# Substitutions in an antibody Fv directed at ribosomal protein uS8

The binder, an antibody Fv, covered a surface of the *Neurospora crassa* small ribosomal subunit protein uS8 formed by a helix, the loop that follows it and several neighbouring segments. This surface mixes apolar side chains with charged groups and exposed backbone. All structures and outcomes described here were computed, and none was measured experimentally.

Target sequence: MVRTSVLHDALNSINNAEKAGKRQVLIRPSSKVIIKFLQVMQKHGYIGEFEEVDDHRSGKIVVQLNGRMNKCGVISPRYNVRLAELEKWVVKLLPARQFGYVILTTSAGIMDHEEARRKHVSGKIIGFFY

Starting design: VH: QVQLQESGPGLVKPSETLSLTCTVSGFIDPAVAWHWVRQAPGKGLEWLGVINRSGRTEYNTPFTSRLTISVDTSKNQFSLKLSSVTAADTAVYYCARSLKNGIDHWGQGTLVTVSS VL: EIVLTQSPDFQSVTPKEKVTITCRASQSIYSYLHWYQQKPDQSPKLLIKHASTLQSGIPSRFSGSGSGTDFTLTINSLEAEDAATYYCQQTYGRISTFGQGTKLEIK

In silico complex, binder last:
């Protein structure tokens, strides 16, 4: 079995918990990429509060769910994306321009595609949610 | 195949609330978006707003104070309420569906006349 | 608000000829531009999605091109049934808008 990334497992746990109607989900292990991804989701109101719990190992995250996430996912491999190509990915991944976000890792940090456009930065696509 | 059908009163008095329902038949993809678009007699298309399955909305700017779009997933319906109508709101109202931004399915449209 | 300006407003065209309709956006909308055909007393019909993608069931004489601010709908060999009003729509902004329409008639 090819190992899945910790980000993939985290987003899959969120998808499953939302489908089951759960009010929260536990994510382990924690990572900086996962935290940044969750911050973007929270910023846009797709999840509630989340808290990182130090278990003296790889960490855990408790995420409050509000039923507003239809899907989130990882893009693998993390393709390099120029700003001119970004809109092709938005079209491919999102149901509408009004709903959802494509997430990139850039030299200026992890951000959604709207922030990347505002800052005139690009980088590697890592995932999406809507 | 997806079919959309508008329903509601065809005549509304000025200052009252225009209320329409769109009933969707066929397979409902949770990744689609649902739109209301209107067309005044002899005029072009005017986008009113959009809603997704989770209830997130965007409204055209002139309508933000008067327009409410809602969805009832248990009934496969989404609806429009436009308050404080005037004669300028007389139009054919379409409900519509988009997948990947293009509106690929349209209802047949319903004429709503605002008149005393 | 992103304004779409179509040209021409009206065009009378001989069958079998090439027709070009343009749509200009007030700011870059990348390729978030869609074309619709509307015949009298009918609902609009999607022809072209994302500037250039021809929709299933639409005759190949229809094509679209452009990106950024300038977009073109082309009908290569006009048929009588193509007499209609054509609209462009942008979906780049959170607030979607339509162009004012271009009415095509057959000479």
């Amino acid at each position: 079995m090819v190992r899945t990334s910790v980000l993939h497992d985290a987003l899959n746990s969120i998808n499953n918990a939302e489908k089951a109607g759960k009010r929260q989900v536990l994510i382990r292990p924690s990572s900086k990429v996962i935290i940044k991804f969750l911050q973007v989701m929270q910023k846009h109101g797709y999840i509630g509060e989340f808290e990182e719990v130090d278990d003296h190992r790889s960490g855990k995250i408790v995420v409050q769910l509000n039923g507003r996430m239809n899907k989130c996912g990882v893009i693998s491999p993390r393709y390099n994306v120029r700003l001119a190509e970004l809109e092709k990915w938005v079209v491919k991944l999102l149901p509408a321009r009004q709903f959802g976000y494509v997430i990139l890792t850039t030299s200026a940090g992890i951000m959604d595609h709207e922030e990347a456009r505002r800052k005139h930065v690009s980088g590697k696509i890592i995932g999406f949610f809507y | 195949q997806v079919q959309l059908q508008e329903s509601g009163p065809g005549l509304v008095k000025p200052s009252e609330t225009l209320s329409l329902t769109c009933t969707v038949s066929g397979f409902i993809d949770p990744a689609v978006a649902w739109h209301w678009v209107r067309q005044a007699p002899g005029k072009g298309l005017e986008w009113l707003g959009v809603i997704n399955r989770s209830g997130r909305t965007e409204y055209n700017t002139p309508f933000t104070s008067r327009l409410t779009i809602s969805v009832d997933t248990s009934k496969n319906q989404f609806s429009l309420k436009l308050s404080s109508v005037t004669a300028a709101d007389t139009a054919v109202y379409y409900c519509a569906r988009s997948l990947k931004n293009g509106i690929d399915h349209w209802g047949q449209g319903t004429l709503v006349t605002v008149s005393s | 608000e992103i304004v779409l300006t179509q040209s021409p407003d009206f065009q009378s065209v001989t069958p079998k000829e090439k027709v070009t309709i343009t749509c200009r956006a007030s700011q870059s909308i990348y390729s978030y531009l869609h074309w619709y055909q509307q015949k009298p007393d009918q609902s609009p019909k999607l022809l072209i999605k994302h500037a250039s993608t021809l929709q299933s069931g639409i005759p190949s004489r229809f094509s679209g091109s452009g990106s950024g601010t300038d977009f073109t709908l082309t009908i290569n060999s006009l048929e009588a049934e193509d007499a209609a009003t054509y609209y462009c729509q942008q979906t780049y902004g959170r607030i979607s808008t339509f162009g004012q329409g271009t009415k095509l008639e057959i000479k």

Binder residues carry the prefix H: (heavy chain) or L: (light chain), and target residues carry none. Numbering is sequential along each chain and follows no antibody scheme.

In the starting model, the heavy chain reached from H44 and R68 across the L94–F99 loop to Y130, while the light chain met E87, V91, R97 and R117. Each trial was built on, and compared with, the best design up to that point, termed the parent.

## 1. H:N52→E / H:S98→A

With H:N52→E / H:S98→A, the Fv was predicted to bind far more weakly, and the parent was kept. H:N52 had rested against F99, whereas H:S98 had no stable target contact. The variant could not be placed reliably. A charge beside the F99 ring may have been unfavourable, although neither substitution was tested alone.

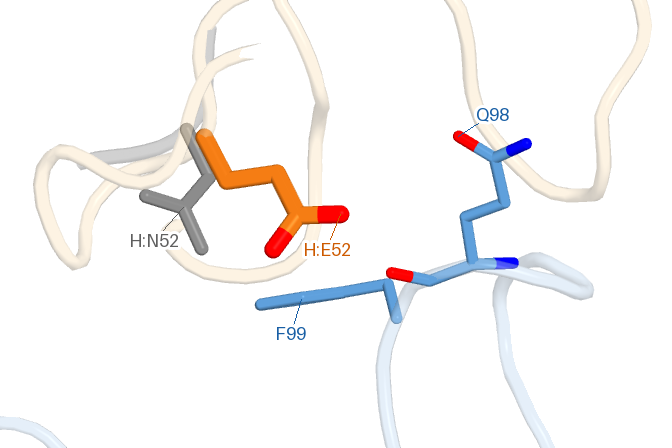
H:N52→E near Q98 and F99, with the old binder laid onto the new pose (old side chain gray, new orange, target residues blue). Dashes in these pictures mark polar contacts in a single prediction; the text follows the consensus of the predictions, so the two can differ.

## 2. H:I51→M / H:S54→T

The pair H:I51→M / H:S54→T left predicted binding essentially unchanged and was not adopted. In CDR-H2, methionine only grazed F99, as isoleucine had. Threonine preserved the contact with R68 and added backbone hydrogen bonding there, but H:N101 and L:Y32 lost hydrogen bonds to R97. Gains and losses may have cancelled.

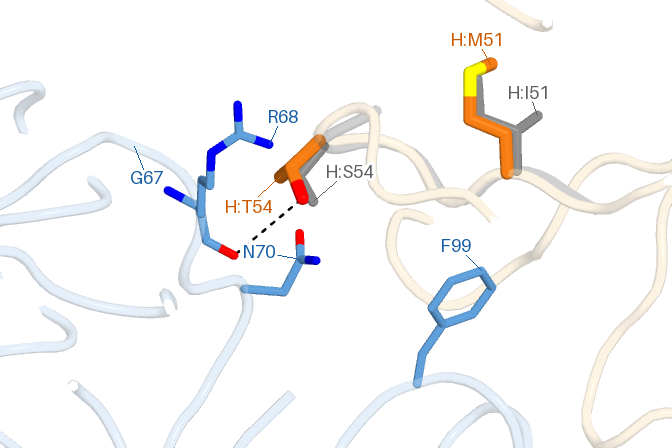
H:I51→M / H:S54→T with G67, R68, N70 and F99.

## 3. H:K100→L / L:Y92→D

The variant H:K100→L / L:Y92→D was predicted to bind far more weakly and was discarded. H:K100, in CDR-H3, had hydrogen-bonded to the backbone of V91, K92 and L94, and L:Y92 had lain against R97. No dependable pose emerged. Lysine suits the free carbonyls at a helix end, which a leucine side chain cannot satisfy, but removal of the tyrosine ring may also have contributed.

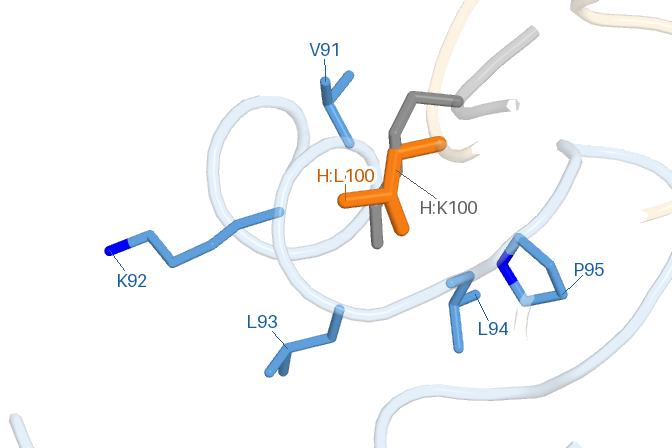
H:K100→L beside target residues V91 to P95.

## 4. H:K100→I / L:Y30→D

Carrying H:K100→I / L:Y30→D, the Fv was predicted to bind far more weakly, so the parent stood. Its placement was too uncertain to assign contacts. Isoleucine also lacks the lysine amine, and aspartate replaced a CDR-L1 tyrosine that had touched E87 and hydrogen-bonded to R117. Lost backbone recognition and repulsion from E87 were both plausible causes.

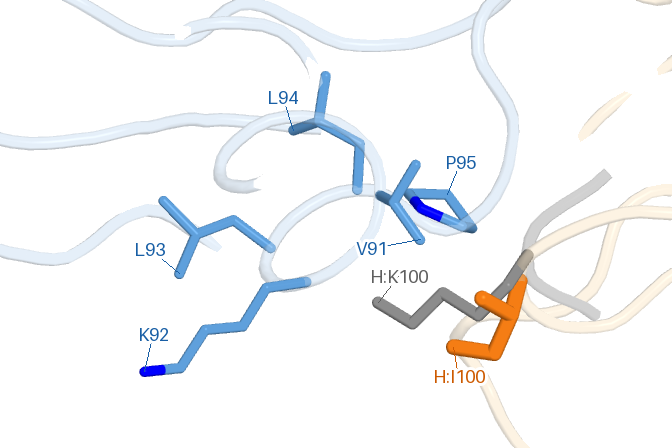
H:K100→I beside target residues V91 to P95.

## 5. H:A33→V

The single substitution H:A33→V gave a design predicted to bind far more tightly, which became the parent. This CDR-H1 position contacted F99 both before and after, and the added methyl groups of valine probably filled the space beside the ring more completely. Elsewhere, L:Y92 gained a backbone hydrogen bond to R97, L:Y32 lost its bond to that residue, and H:N101 lost contact with A96.

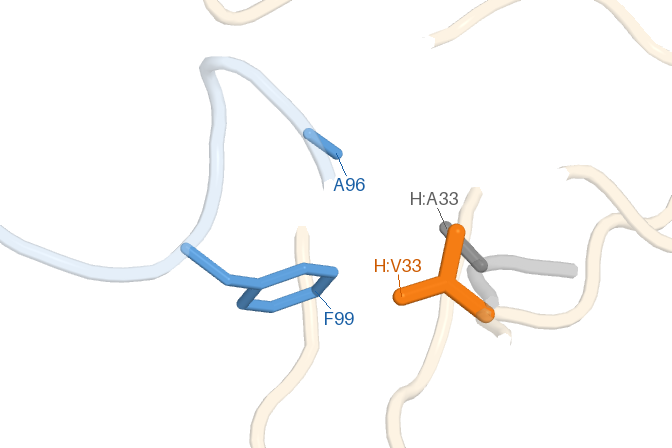
H:A33→V with A96 and F99.

## 6. H:I51→Y / H:S54→Q

After H:I51→Y / H:S54→Q, the design was predicted to bind far more weakly and was set aside. Tyrosine still only brushed F99. Glutamine reached R68 and N70 but lacked the hydrogen bond that serine made to the R68 backbone in this parent, and CDR-L3 lost backbone hydrogen bonds to R97 and Q98. The added bulk in CDR-H2 may have disturbed the fit across the interface.

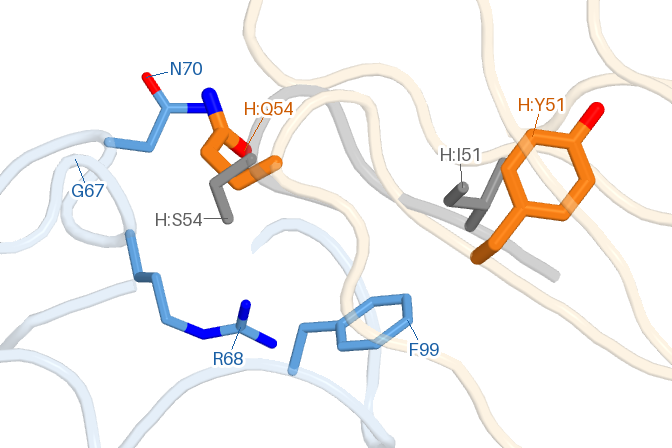
H:I51→Y / H:S54→Q with G67, R68, N70 and F99.

## 7. L:Y92→L

With L:Y92→L alone, the Fv was predicted to bind more weakly, and tyrosine was retained. This CDR-L3 residue had lain along R97 and bonded to it through the backbone, whereas leucine contacted E87 instead. H:K100 also lost hydrogen bonds to V91, L94 and P95. A flat aromatic ring probably supported the arginine better than a branched aliphatic chain did.

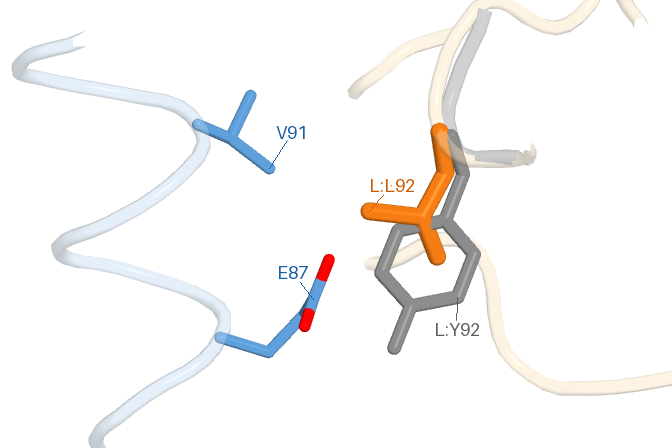
L:Y92→L near E87 and V91, with the old binder laid onto the new pose.

## 8. H:A31→F / H:V33→W

The combination H:A31→F / H:V33→W was predicted to bind far more weakly and was dropped. The small parent side chains had met Y130 and F99, respectively, while the variant yielded no trustworthy pose. The large rings probably crowded CDR-H1 against the target, though their effects could not be separated.

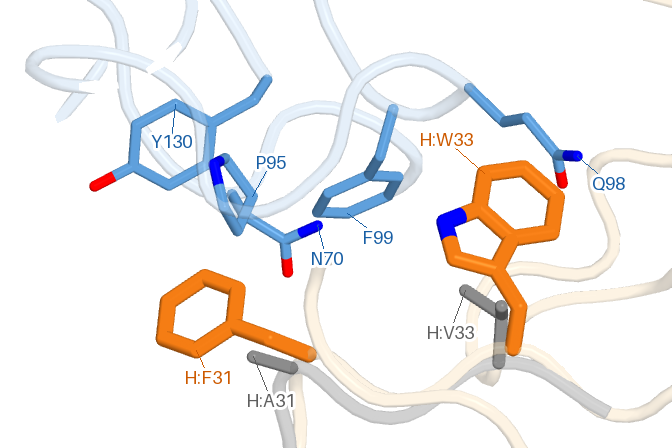
H:A31→F / H:V33→W near P95, F99 and Y130, with the old binder laid onto the new pose.

## 9. H:V33→N / H:N52→P

A design bearing H:V33→N / H:N52→P was predicted to bind far more weakly, leaving the parent in place. Both original residues had contacted F99, and the new contacts could not be established. Asparagine may have been too polar for the site that valine occupied, and proline may have distorted CDR-H2.

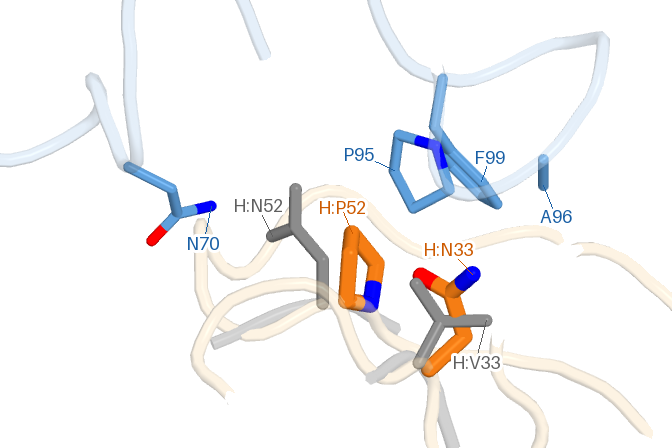
H:V33→N / H:N52→P with N70, P95, A96 and F99.

## 10. H:A31→L / H:N101→D

The variant H:A31→L / H:N101→D was predicted to bind more tightly, and both substitutions were carried forward. Leucine kept the contact with Y130 and extended to P95. Aspartate preserved the hydrogen bond to the R97 backbone and also touched A96. Broader apolar coverage was a plausible source of the gain, but neither substitution could be credited alone.

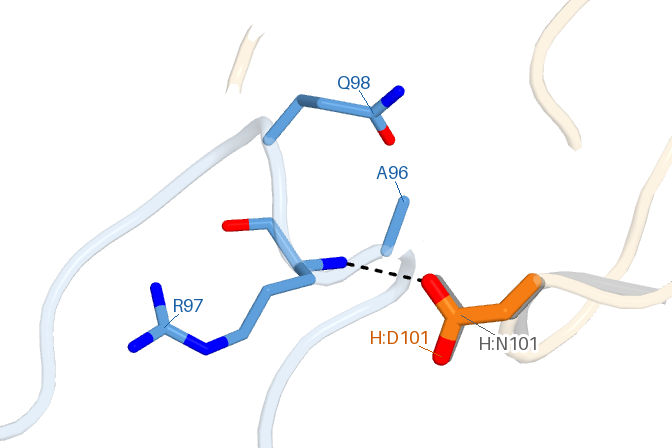
H:N101→D with A96, R97 and Q98.

## 11. H:R53→Y / H:D101→N

With H:R53→Y / H:D101→N, the Fv was predicted to bind more weakly, and the parent was kept. Tyrosine, like arginine, scarcely reached N70. Asparagine held the R97 backbone but lost contact with A96. H:L31 also parted from P95 and H:S54 from R68, which suggested loosening beyond the substituted positions.

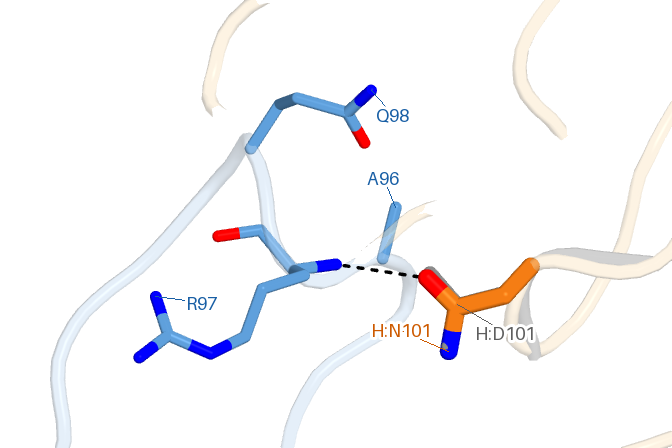
H:D101→N with A96, R97 and Q98.

## 12. H:L99→Y / H:D101→N

The pair H:L99→Y / H:D101→N produced a design predicted to bind slightly more tightly, and it became the parent. In CDR-H3, leucine had grazed P95, whereas tyrosine had no persistent contact. Asparagine exchanged the hold of aspartate on A96 and R97 for glancing contacts. These local changes did not explain the gain, which may have come from H:P30 settling against N70 and Y130, and H:V50 against Q98.

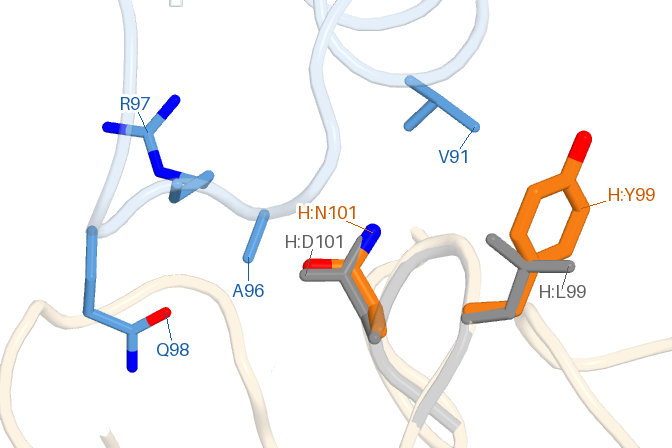
H:L99→Y / H:D101→N with V91, A96, R97 and Q98.

## 13. H:V33→W / H:V50→M

After H:V33→W / H:V50→M, the Fv was predicted to bind far more weakly, and both valines stayed. Each had touched F99, but their replacements contacted only Q98. The pose shifted, with H:L31 leaving P95 for N70 and F99. The space around F99 appeared too narrow for this larger pair.

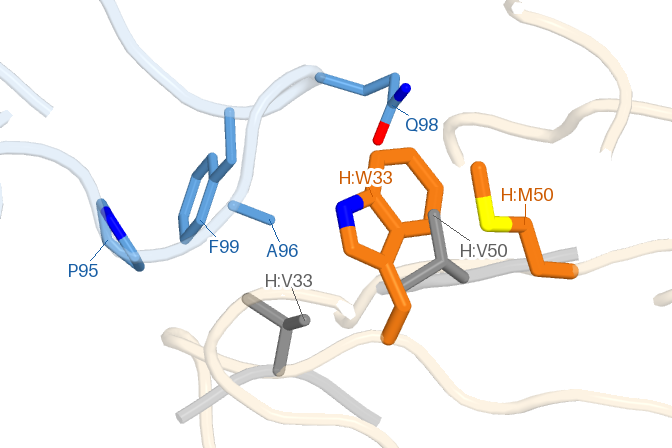
H:V33→W / H:V50→M with P95, A96, Q98 and F99.

## 14. H:L31→I / H:S54→N

The combination H:L31→I / H:S54→N was predicted to bind more weakly and was not retained. Isoleucine met P95 and Y130 as leucine had, while asparagine stayed against R68 and added hydrogen bonds to N70 and the G67 backbone. Losses elsewhere may have outweighed these, since H:P30 left Y130, and H:R53 and L:R94 lost hydrogen bonding to N70 and Q98, respectively.

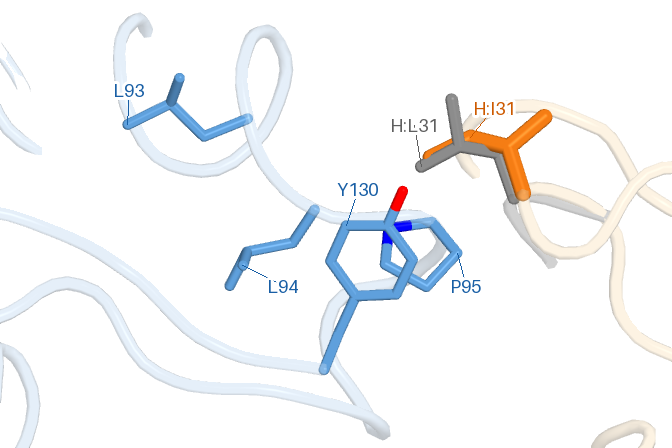
H:L31→I with L93, L94, P95 and Y130.

## 15. H:R56→S

The substitution H:R56→S made no appreciable difference to predicted binding, so arginine remained. It had hydrogen-bonded to the backbone of H44 and G45 and touched Y46 and F99, but lay near the positive charge of R68. Serine kept only the F99 contact. Relief of repulsion may have offset the lost interactions.

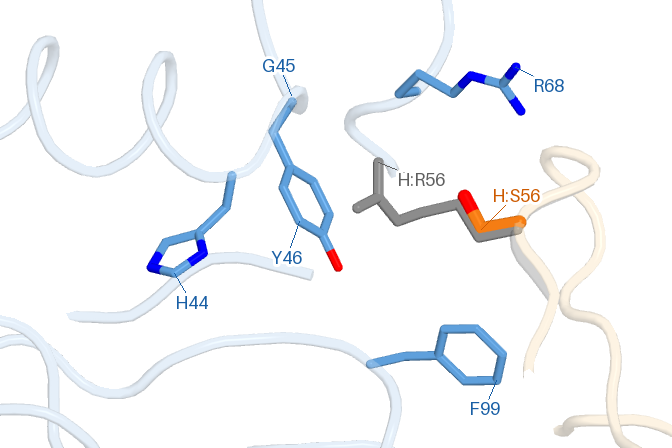
H:R56→S with H44, G45, Y46, R68 and F99.

## 16. H:E58→T

With H:E58→T, the design was predicted to bind about as tightly as the parent, which was kept. Both side chains lay against Q98, suggesting that this CDR-H2 contact needed no charge. L:R94 lost its salt bridge with E114 without evident net cost.

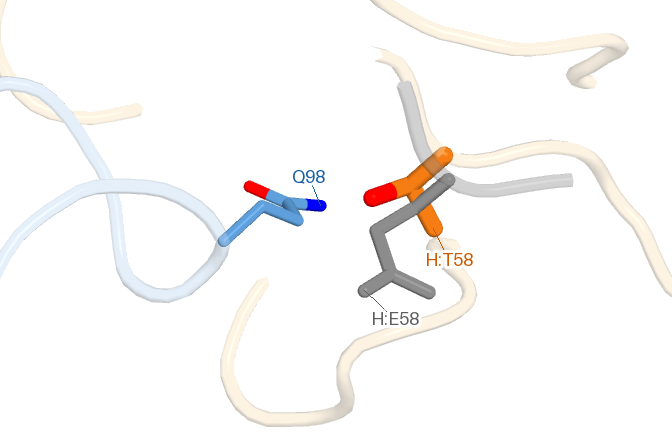
H:E58→T beside Q98.

## The resulting design and the preferences of uS8

The best design came from trial 12 and was predicted to bind far more tightly than the starting Fv. It carried H:A31→L / H:A33→V / H:L99→Y, with H:101 restored to asparagine.

Final design: VH: QVQLQESGPGLVKPSETLSLTCTVSGFIDPLVVWHWVRQAPGKGLEWLGVINRSGRTEYNTPFTSRLTISVDTSKNQFSLKLSSVTAADTAVYYCARSYKNGIDHWGQGTLVTVSS VL: EIVLTQSPDFQSVTPKEKVTITCRASQSIYSYLHWYQQKPDQSPKLLIKHASTLQSGIPSRFSGSGSGTDFTLTINSLEAEDAATYYCQQTYGRISTFGQGTKLEIK

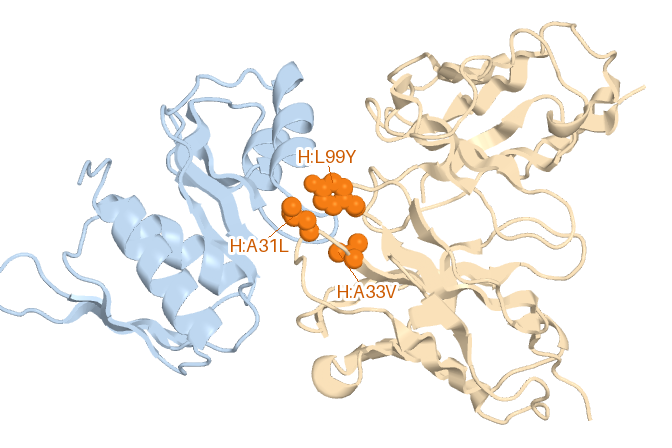
The whole final complex, with the target pale blue, the binder pale orange and side chains that differ from the start as orange spheres.

The predictions favoured a close fit around F99, formed by H:V33, H:V50 and H:N52. The clearest preference was for a small, branched apolar side chain at H:33, where valine gave a large gain by itself. A single substitution also showed that tyrosine at L:92, against R97, was preferred to leucine.

Less direct evidence, from paired substitutions, favoured lysine at H:100 for the exposed backbone of V91, K92 and L94, leucine at H:31 across P95 and Y130, tyrosine at L:30 beside E87 and R117, and a small hydroxyl side chain at H:54 beside R68. Positions H:56 and H:58 tolerated smaller neutral residues.

The changes to avoid, as judged from pairs predicted to weaken binding, were bulky or polar residues at H:33, glutamate or proline at H:52, aliphatic replacements of H:K100, and aspartate in place of L:Y30 or L:Y92. Additional hydrogen bonds near R68 and N70 were no guarantee of tighter predicted binding.